The target is a DUF5629 domain-containing protein from Pseudomonas.

Its sequence: MSRTLIDALEQADMLEVEGLHAFEFDLYEVEADDDIELEVRALEGKQQLCWAFNHAELLAARYDEEQDLWVVTQDGKEYWVRCYDAYGAEGDDA

The starting design, a 91-residue minibinder: SRPSRFVITIEEEVDEDGNPIYVVRIRFYDDNGNVTEIVLEVPAVVTEENRDEIAEDALEQLQRLFREKGGFSEELILFAYAIIIRFVLSN

Modelled complex:
């Protein structure tokens, strides 16, 4: 059940942000709108990148049905986030 | 907070013959707190002659190791492959 990006993140096993596959992400319990709730770490070449989004930004995220991804706006810039599952029935057949 | 369910670490090491390698550790934590760890080695010295072989061997290792554990999606295998190859084959 994925009605908001926060709901999707609670169920996700893996994330992709801006086309980069994350090697790690953390989802924190938060109390205030401006508390950081999601941190995502990915590699671009040998360089590590990190995105950090607060609770309000995640709540405001919109789902793009055509691309099956979420759009998070931070400081006027849009970031594309896709959620993945590590376990699945299709993996058993491959 | 929720722990990360999927973590990849890549460390440069030296094999038995003194050749530089990357040791890739993939850890996945399920809802019960069980951890699955997969470890593979990839050459760290990349040439025009061995790039394709490195990529093919890495994918083959990933497919074999994840399938031996069972239950993981092909999506995860390709996800891990993308991370590893983007790192290993970059300059």
């Amino acid at each position: 059940m994925s009605r908001t990006l926060i709901d999707a993140l609670e169920q996700a096993d893996m994330l992709e942000v801006e086309g980069l596959h994350a090697f790690e992400f953390d989802l924190y319990e938060v109390e205030a709108d401006d508390d950081i709730e999601l941190e995502v770490r990915a590699l671009e070449g040998k360089q590590q990148l990190c995105w950090a989004f607060n609770h309000a930004e995640l709540l405001a995220a919109r789902y793009d049905e055509e691309q099956d991804l979420w759009v998070v706006t931070q400081d006027g810039k849009e970031y594309w986030v896709r959620c993945y599952d590590a376990y699945g029935a299709e993996g058993d057949d491959a | 907070s929720r722990p990360s369910r999927f973590v990849i670490t890549i460390e440069e090491e030296v094999d038995e013959d003194g050749n530089p390698i990357y040791v890739v550790r993939i850890r996945f934590y399920d809802d019960n707190g069980n951890v699955t760890e997969i470890v593979l080695e990839v050459p760290a010295v990349v040439t025009e002659e061995n790039r394709d072989e490195i990529a093919e061997d890495a994918l083959e290792q990933l497919q074999r190791l994840f399938r031996e554990k069972g239950g993981f999606s092909e999506e995860l295998i390709l996800f891990a492959y993308a991370i590893i190859i983007r790192f290993v084959l970059s300059n």

The site on the target combines hydrophobic and aromatic residues, including M14, F23 and Y84, with the acidic D13, E24 and D26 and loops carrying H21, K46 and Y87. All structures and binding effects here are predicted by computation, and none comes from experiment. Each mutant is made from the best binder so far, the incumbent, and compared with it.

## Loop position 72

What happens with F to L at position 72, where the binder's ring rests against target Y87?

Computed binding is about the same, and the incumbent stays. L72 has no lasting target contact, and binder F28 and S73 each lose a contact with target A86, so these contacts appear dispensable in this design.

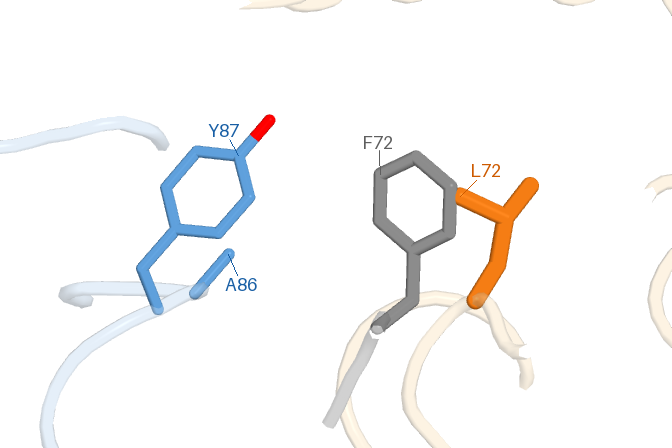
F to L at position 72, with the old side chain gray, the new one orange, and target A86 and Y87 blue. Dashes in these pictures mark polar contacts in a single prediction; the text follows the consensus of the predictions, so the two can differ.

## Strand position 7

Binder V7, in the first strand, lies against target E24. What does V to R at position 7 do?

The modelled interaction gets stronger, and this mutant becomes the incumbent. Arginine still touches E24 and forms salt bridges with target E24 and D26, although binder F28 loses contact with target Y87. A long, positive side chain probably suits these neighboring acids.

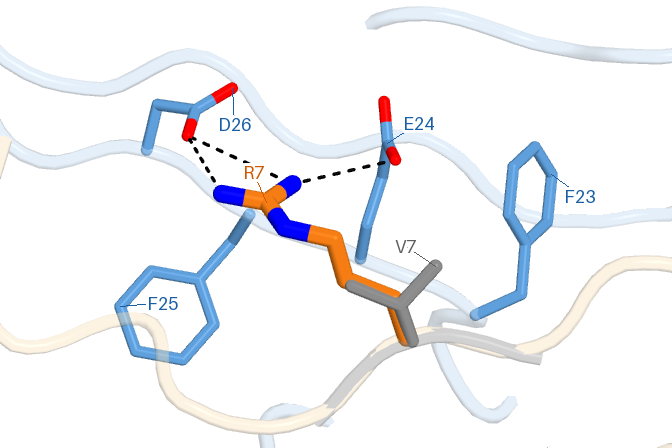
V to R at position 7, with target F23, E24, F25 and D26.

## Glutamine at 22

How does Y to Q at position 22 fare, where the binder's second strand only grazes target K46?

It ranks far worse and is dropped. Glutamine also just brushes K46, but binder S90 loses both its hydrogen bonds to that lysine. The tyrosine may help hold this part of the interface in shape.

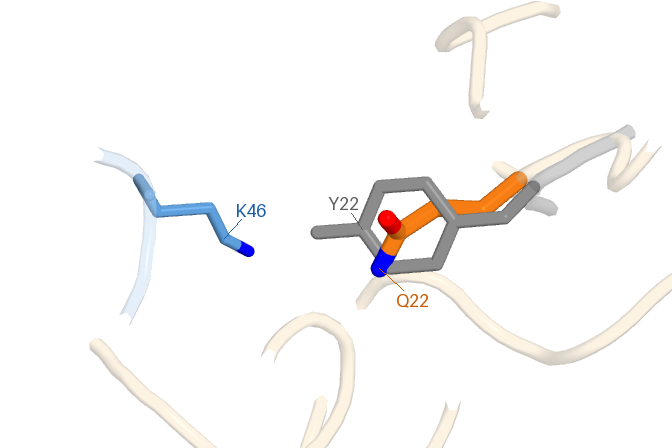
Y to Q at position 22, beside target K46.

## Valine at 29

Binder Y29, also in the second strand, makes no consistent target contact. Does Y to V at position 29 matter?

The mutant comes out ahead in the prediction and is carried forward. Valine makes no stable contact either, so the interface does not explain the gain.

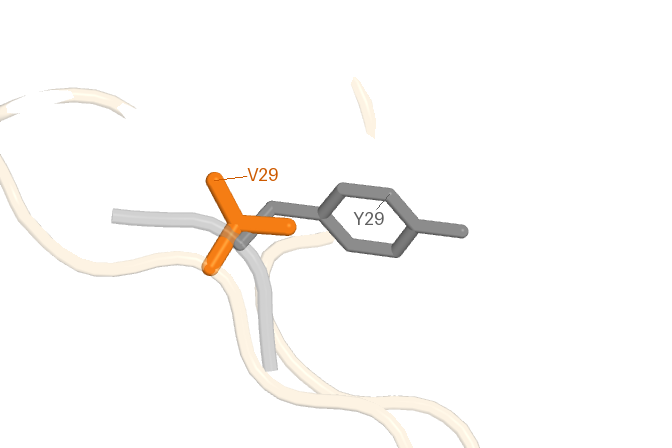
Y to V at position 29, with no target residue near enough to show.

## Helix position 76

What about L to M at position 76, where the binder's second helix meets target M14 and A86?

The ranking hardly moves, and leucine stays. Methionine touches the same two residues, while binder S1 loses contact with target Y28. Either hydrophobic side chain seems to fit.

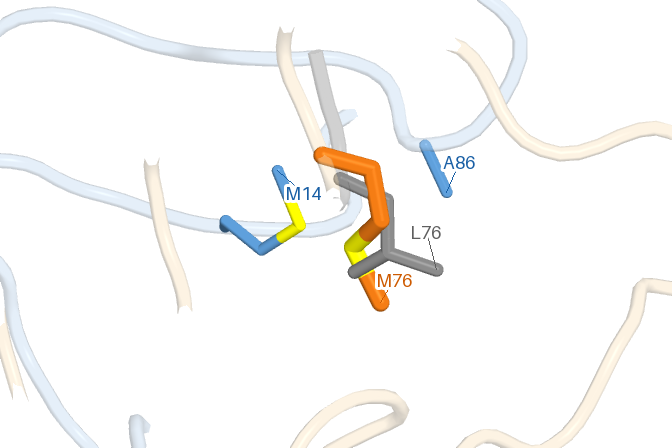
L to M at position 76, with target M14 and A86.

## Leucine at 79

Binder F79, on the same helix, nestles among target M14, L15, H21 and Y84. What follows from F to L at position 79?

Computed binding goes down sharply, so the incumbent stands. Leucine keeps the other partners but no longer reaches L15. Binder S4 also loses a hydrogen bond to target F25, and binder F28 and S73 lose contacts with target A86. The smaller side chain probably underfills the space that the ring occupies.

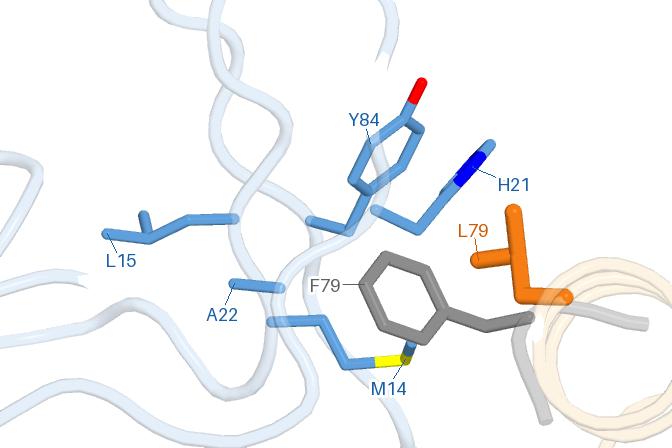
F to L at position 79, among target M14, L15, H21, A22 and Y84.

## The C terminus

Does N to D at position 91 change anything, given that this binder residue only skims target K46?

The prediction is essentially level, and asparagine is retained. Aspartate could in principle pair with lysine, but it settles on no target residue, perhaps because the chain end is mobile.

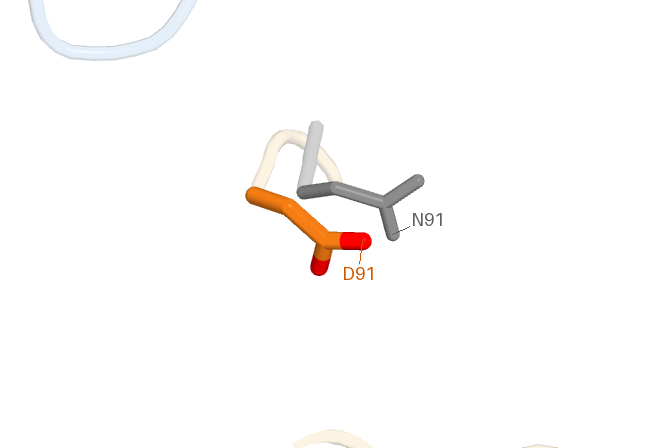
N to D at position 91, with no target residue close enough to draw.

## Glutamate at 22

Binder Y22 sits at the fringe of target K46. What is the effect of Y to E at position 22?

The modelled interaction gets weaker, and tyrosine stays. Glutamate forms a salt bridge with K46, yet binder S90 again loses its hydrogen bonds there, and binder R7 no longer packs against target E24. The new charge pair apparently cannot replace the support that tyrosine gives.

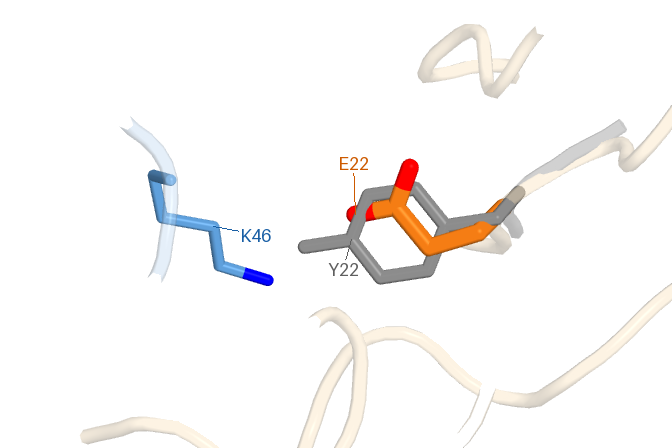
Y to E at position 22, beside target K46.

## Tyrosine at 79

What does F to Y at position 79 do, adding a hydroxyl to the binder ring that contacts target M14, L15, H21 and Y84?

It is disfavored by the calculation and set aside. Tyrosine keeps those contacts and adds hydrogen bonds to the backbone of target L15 and A22. These may not repay the cost of burying a polar group in a space that fits phenylalanine closely.

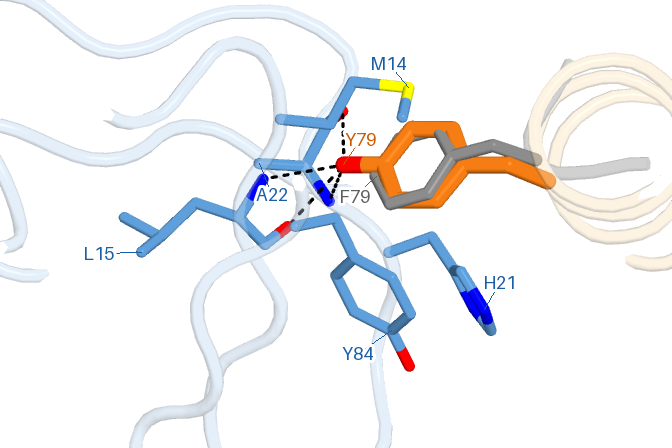
F to Y at position 79, among target M14, L15, H21, A22 and Y84.

## Strand position 6

In the incumbent's first strand, F6 leans on target M14 and F23. How does F to K at position 6 turn out?

This mutant falls far behind in the prediction and is discarded. Lysine touches target M14 and D13, forming a salt bridge with the latter, but loses F23, which binder I8 now contacts. Binder R2 loses its hydrogen bond to target A12, and binder F28 its contact with target D13. A charge is probably a poor substitute for a ring on this hydrophobic patch.

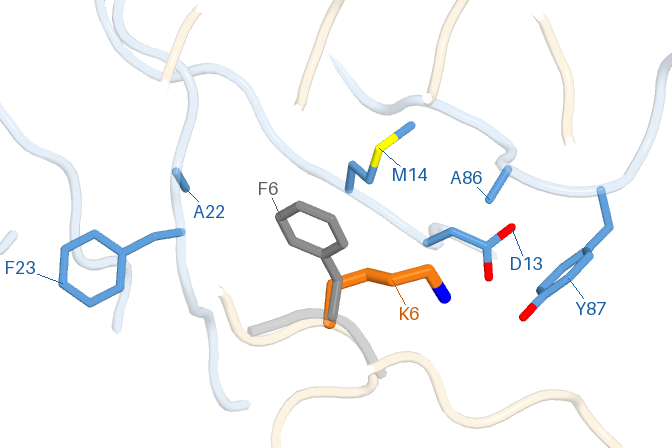
F to K at position 6, with target residues including D13, M14 and F23.

## Strand position 8

Binder I8 shares a backbone hydrogen bond with target F23. What comes of I to L at position 8?

Computed binding goes up, giving a new incumbent. The backbone bond persists, and binder R2 loses its hydrogen bond to target A12. The contacts offer no explanation for the improvement, though leucine's different branching may fit better locally.

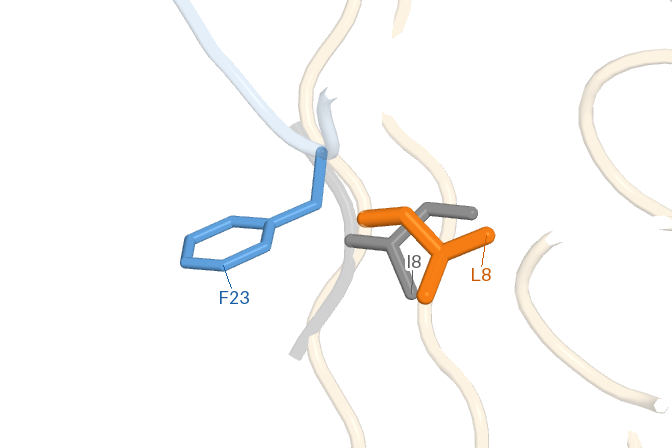
I to L at position 8, beside target F23.

## Helix position 83

How does I to M at position 83 compare, where the binder's second helix presses on target H21 and F23?

It ranks worse, leaving isoleucine in place. Methionine keeps both partners and adds target A22, but binder F6 loses contact with target F23. The longer side chain may disturb the packing next to it.

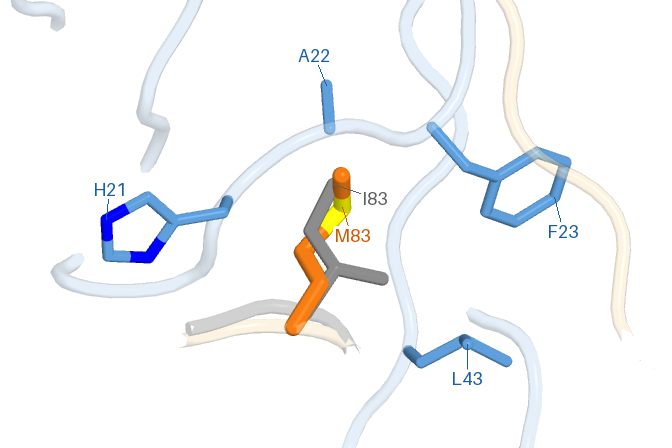
I to M at position 83, with target H21, A22, F23 and L43.

## Positions 28 and 75

Binder F28, in the second strand, touches target D13, A86 and Y87, while binder E75, in the second helix, touches target Y84. What happens when F to V at position 28 comes with E to K at position 75?

The pair is favored by the calculation, and both mutations join the incumbent. V28 retains only target Y87, and K75 lies against target G91. New hydrogen bonds link the backbone of binder F6 to target D13, binder D30 to target Y87, and binder G71 to target G88. A smaller side chain may let the target's loop settle closer, and lysine may suit its acidic tail, but neither mutation can be credited alone.

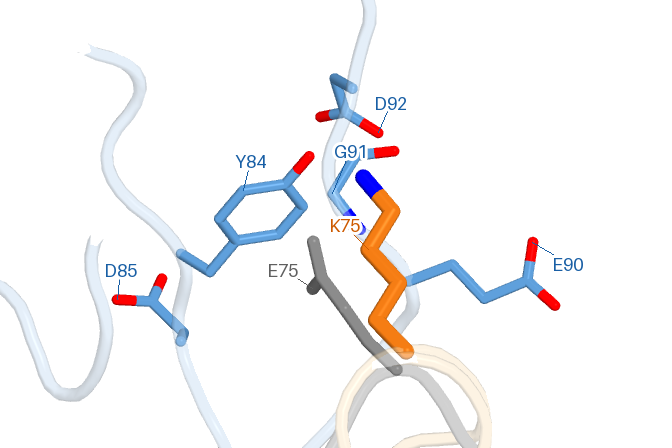
E to K at position 75, with target Y84, D85, E90, G91 and D92.

## The N terminus

What does S to P at position 1 bring, where the binder meets target Y28?

Predicted binding holds about steady, so serine remains. Proline also rests on Y28, and binder R2 gains a hydrogen bond to the backbone of target E10. This end seems to tolerate either residue.

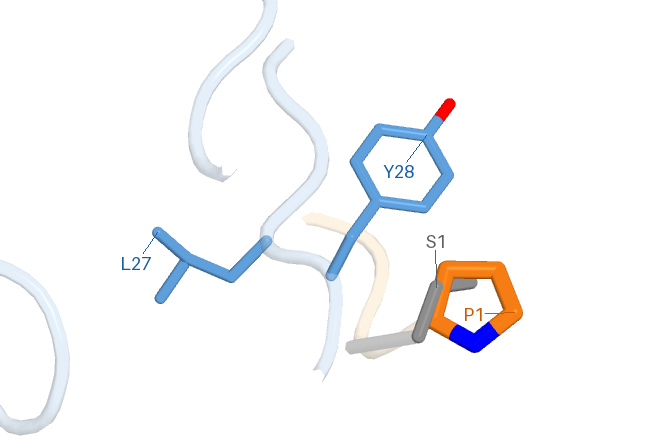
S to P at position 1, with target L27 and Y28.

## Tryptophan at 29

Binder V29 now lightly brushes target Y87. How does V to W at position 29 rank?

It roughly ties with the incumbent, which keeps valine. The backbone of W29 hydrogen-bonds to Y87 and binder R2 bonds to target E10, but binder S4 loses its packing and hydrogen bonds with target F25. The gains and losses may cancel.

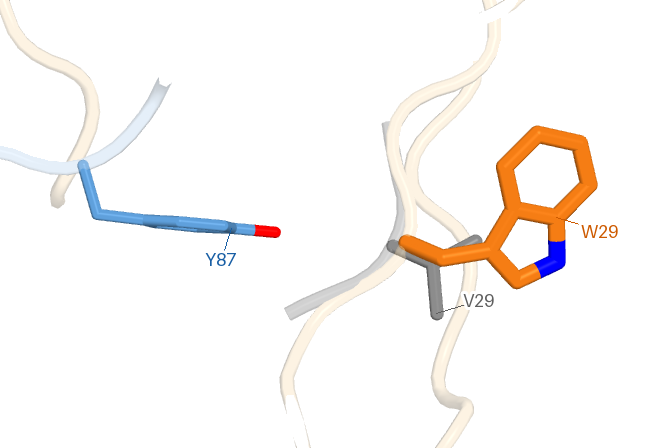
V to W at position 29, beside target Y87.

## Helix position 88

What results from V to K at position 88, where the binder's second helix has only marginal contact with target K46?

The modelled interaction weakens, and the mutation is not kept. Lysine finds no regular partner on the target. Binder S4 loses packing and a backbone bond with target F25, binder F6 loses its backbone bond with target D13, and binder E74 comes near the similarly charged target E90. Repulsion from target K46 might contribute, but the cause of these scattered changes is unclear.

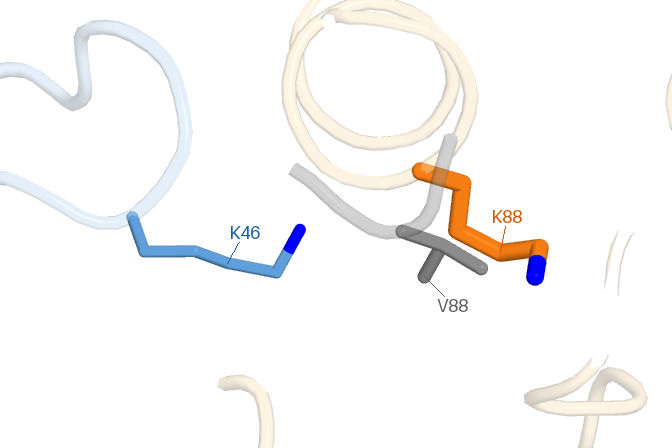
V to K at position 88, beside target K46.

## What the target wants

Which design comes out best overall?

It combines V to R at position 7, I to L at position 8, F to V at position 28, Y to V at position 29 and E to K at position 75. It ranks far better than the start, and its interface is predicted with confidence.

Its sequence: SRPSRFRLTIEEEVDEDGNPIYVVRIRVVDDNGNVTEIVLEVPAVVTEENRDEIAEDALEQLQRLFREKGGFSEKLILFAYAIIIRFVLSN

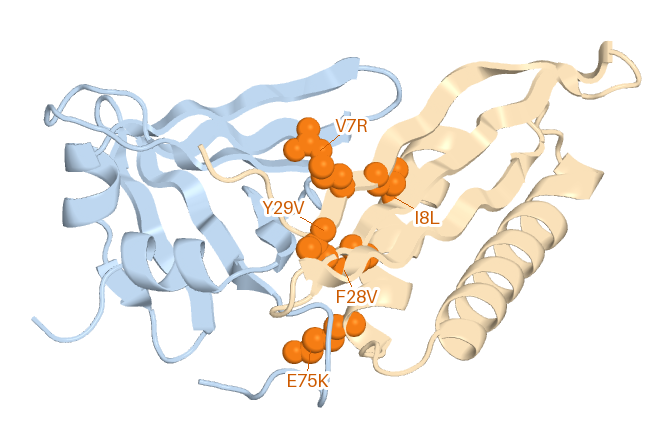
The whole final complex, with the target pale blue, the binder pale orange, and side chains that differ from the start as orange spheres.

What do the predictions favor in a binder?

They favor a hydrophobic center over target M14, L15, H21 and F23, with phenylalanine at binder positions 6 and 79, isoleucine at 83, and leucine or methionine at 76. Beside it, they prefer arginine at binder position 7, facing target E24 and D26, and leucine at 8. Backbone hydrogen bonds tie the binder to the target's strands and to its loop around Y87.

Around that center, the calculation favors binder V28 and K75 as a pair, and valine over tyrosine at 29, where tryptophan is also tolerated. Near target K46, it prefers to keep binder Y22 and V88 despite their slight direct contact. The mutations at binder positions 1, 72 and 91 make little predicted difference.

The predictions argue against lysine at binder position 6 or 88, a smaller or more polar side chain at 79, methionine at 83, and glutamine or glutamate at 22. An added salt bridge or hydrogen bond is not enough to raise computed binding when it comes at the expense of a well-fitting residue.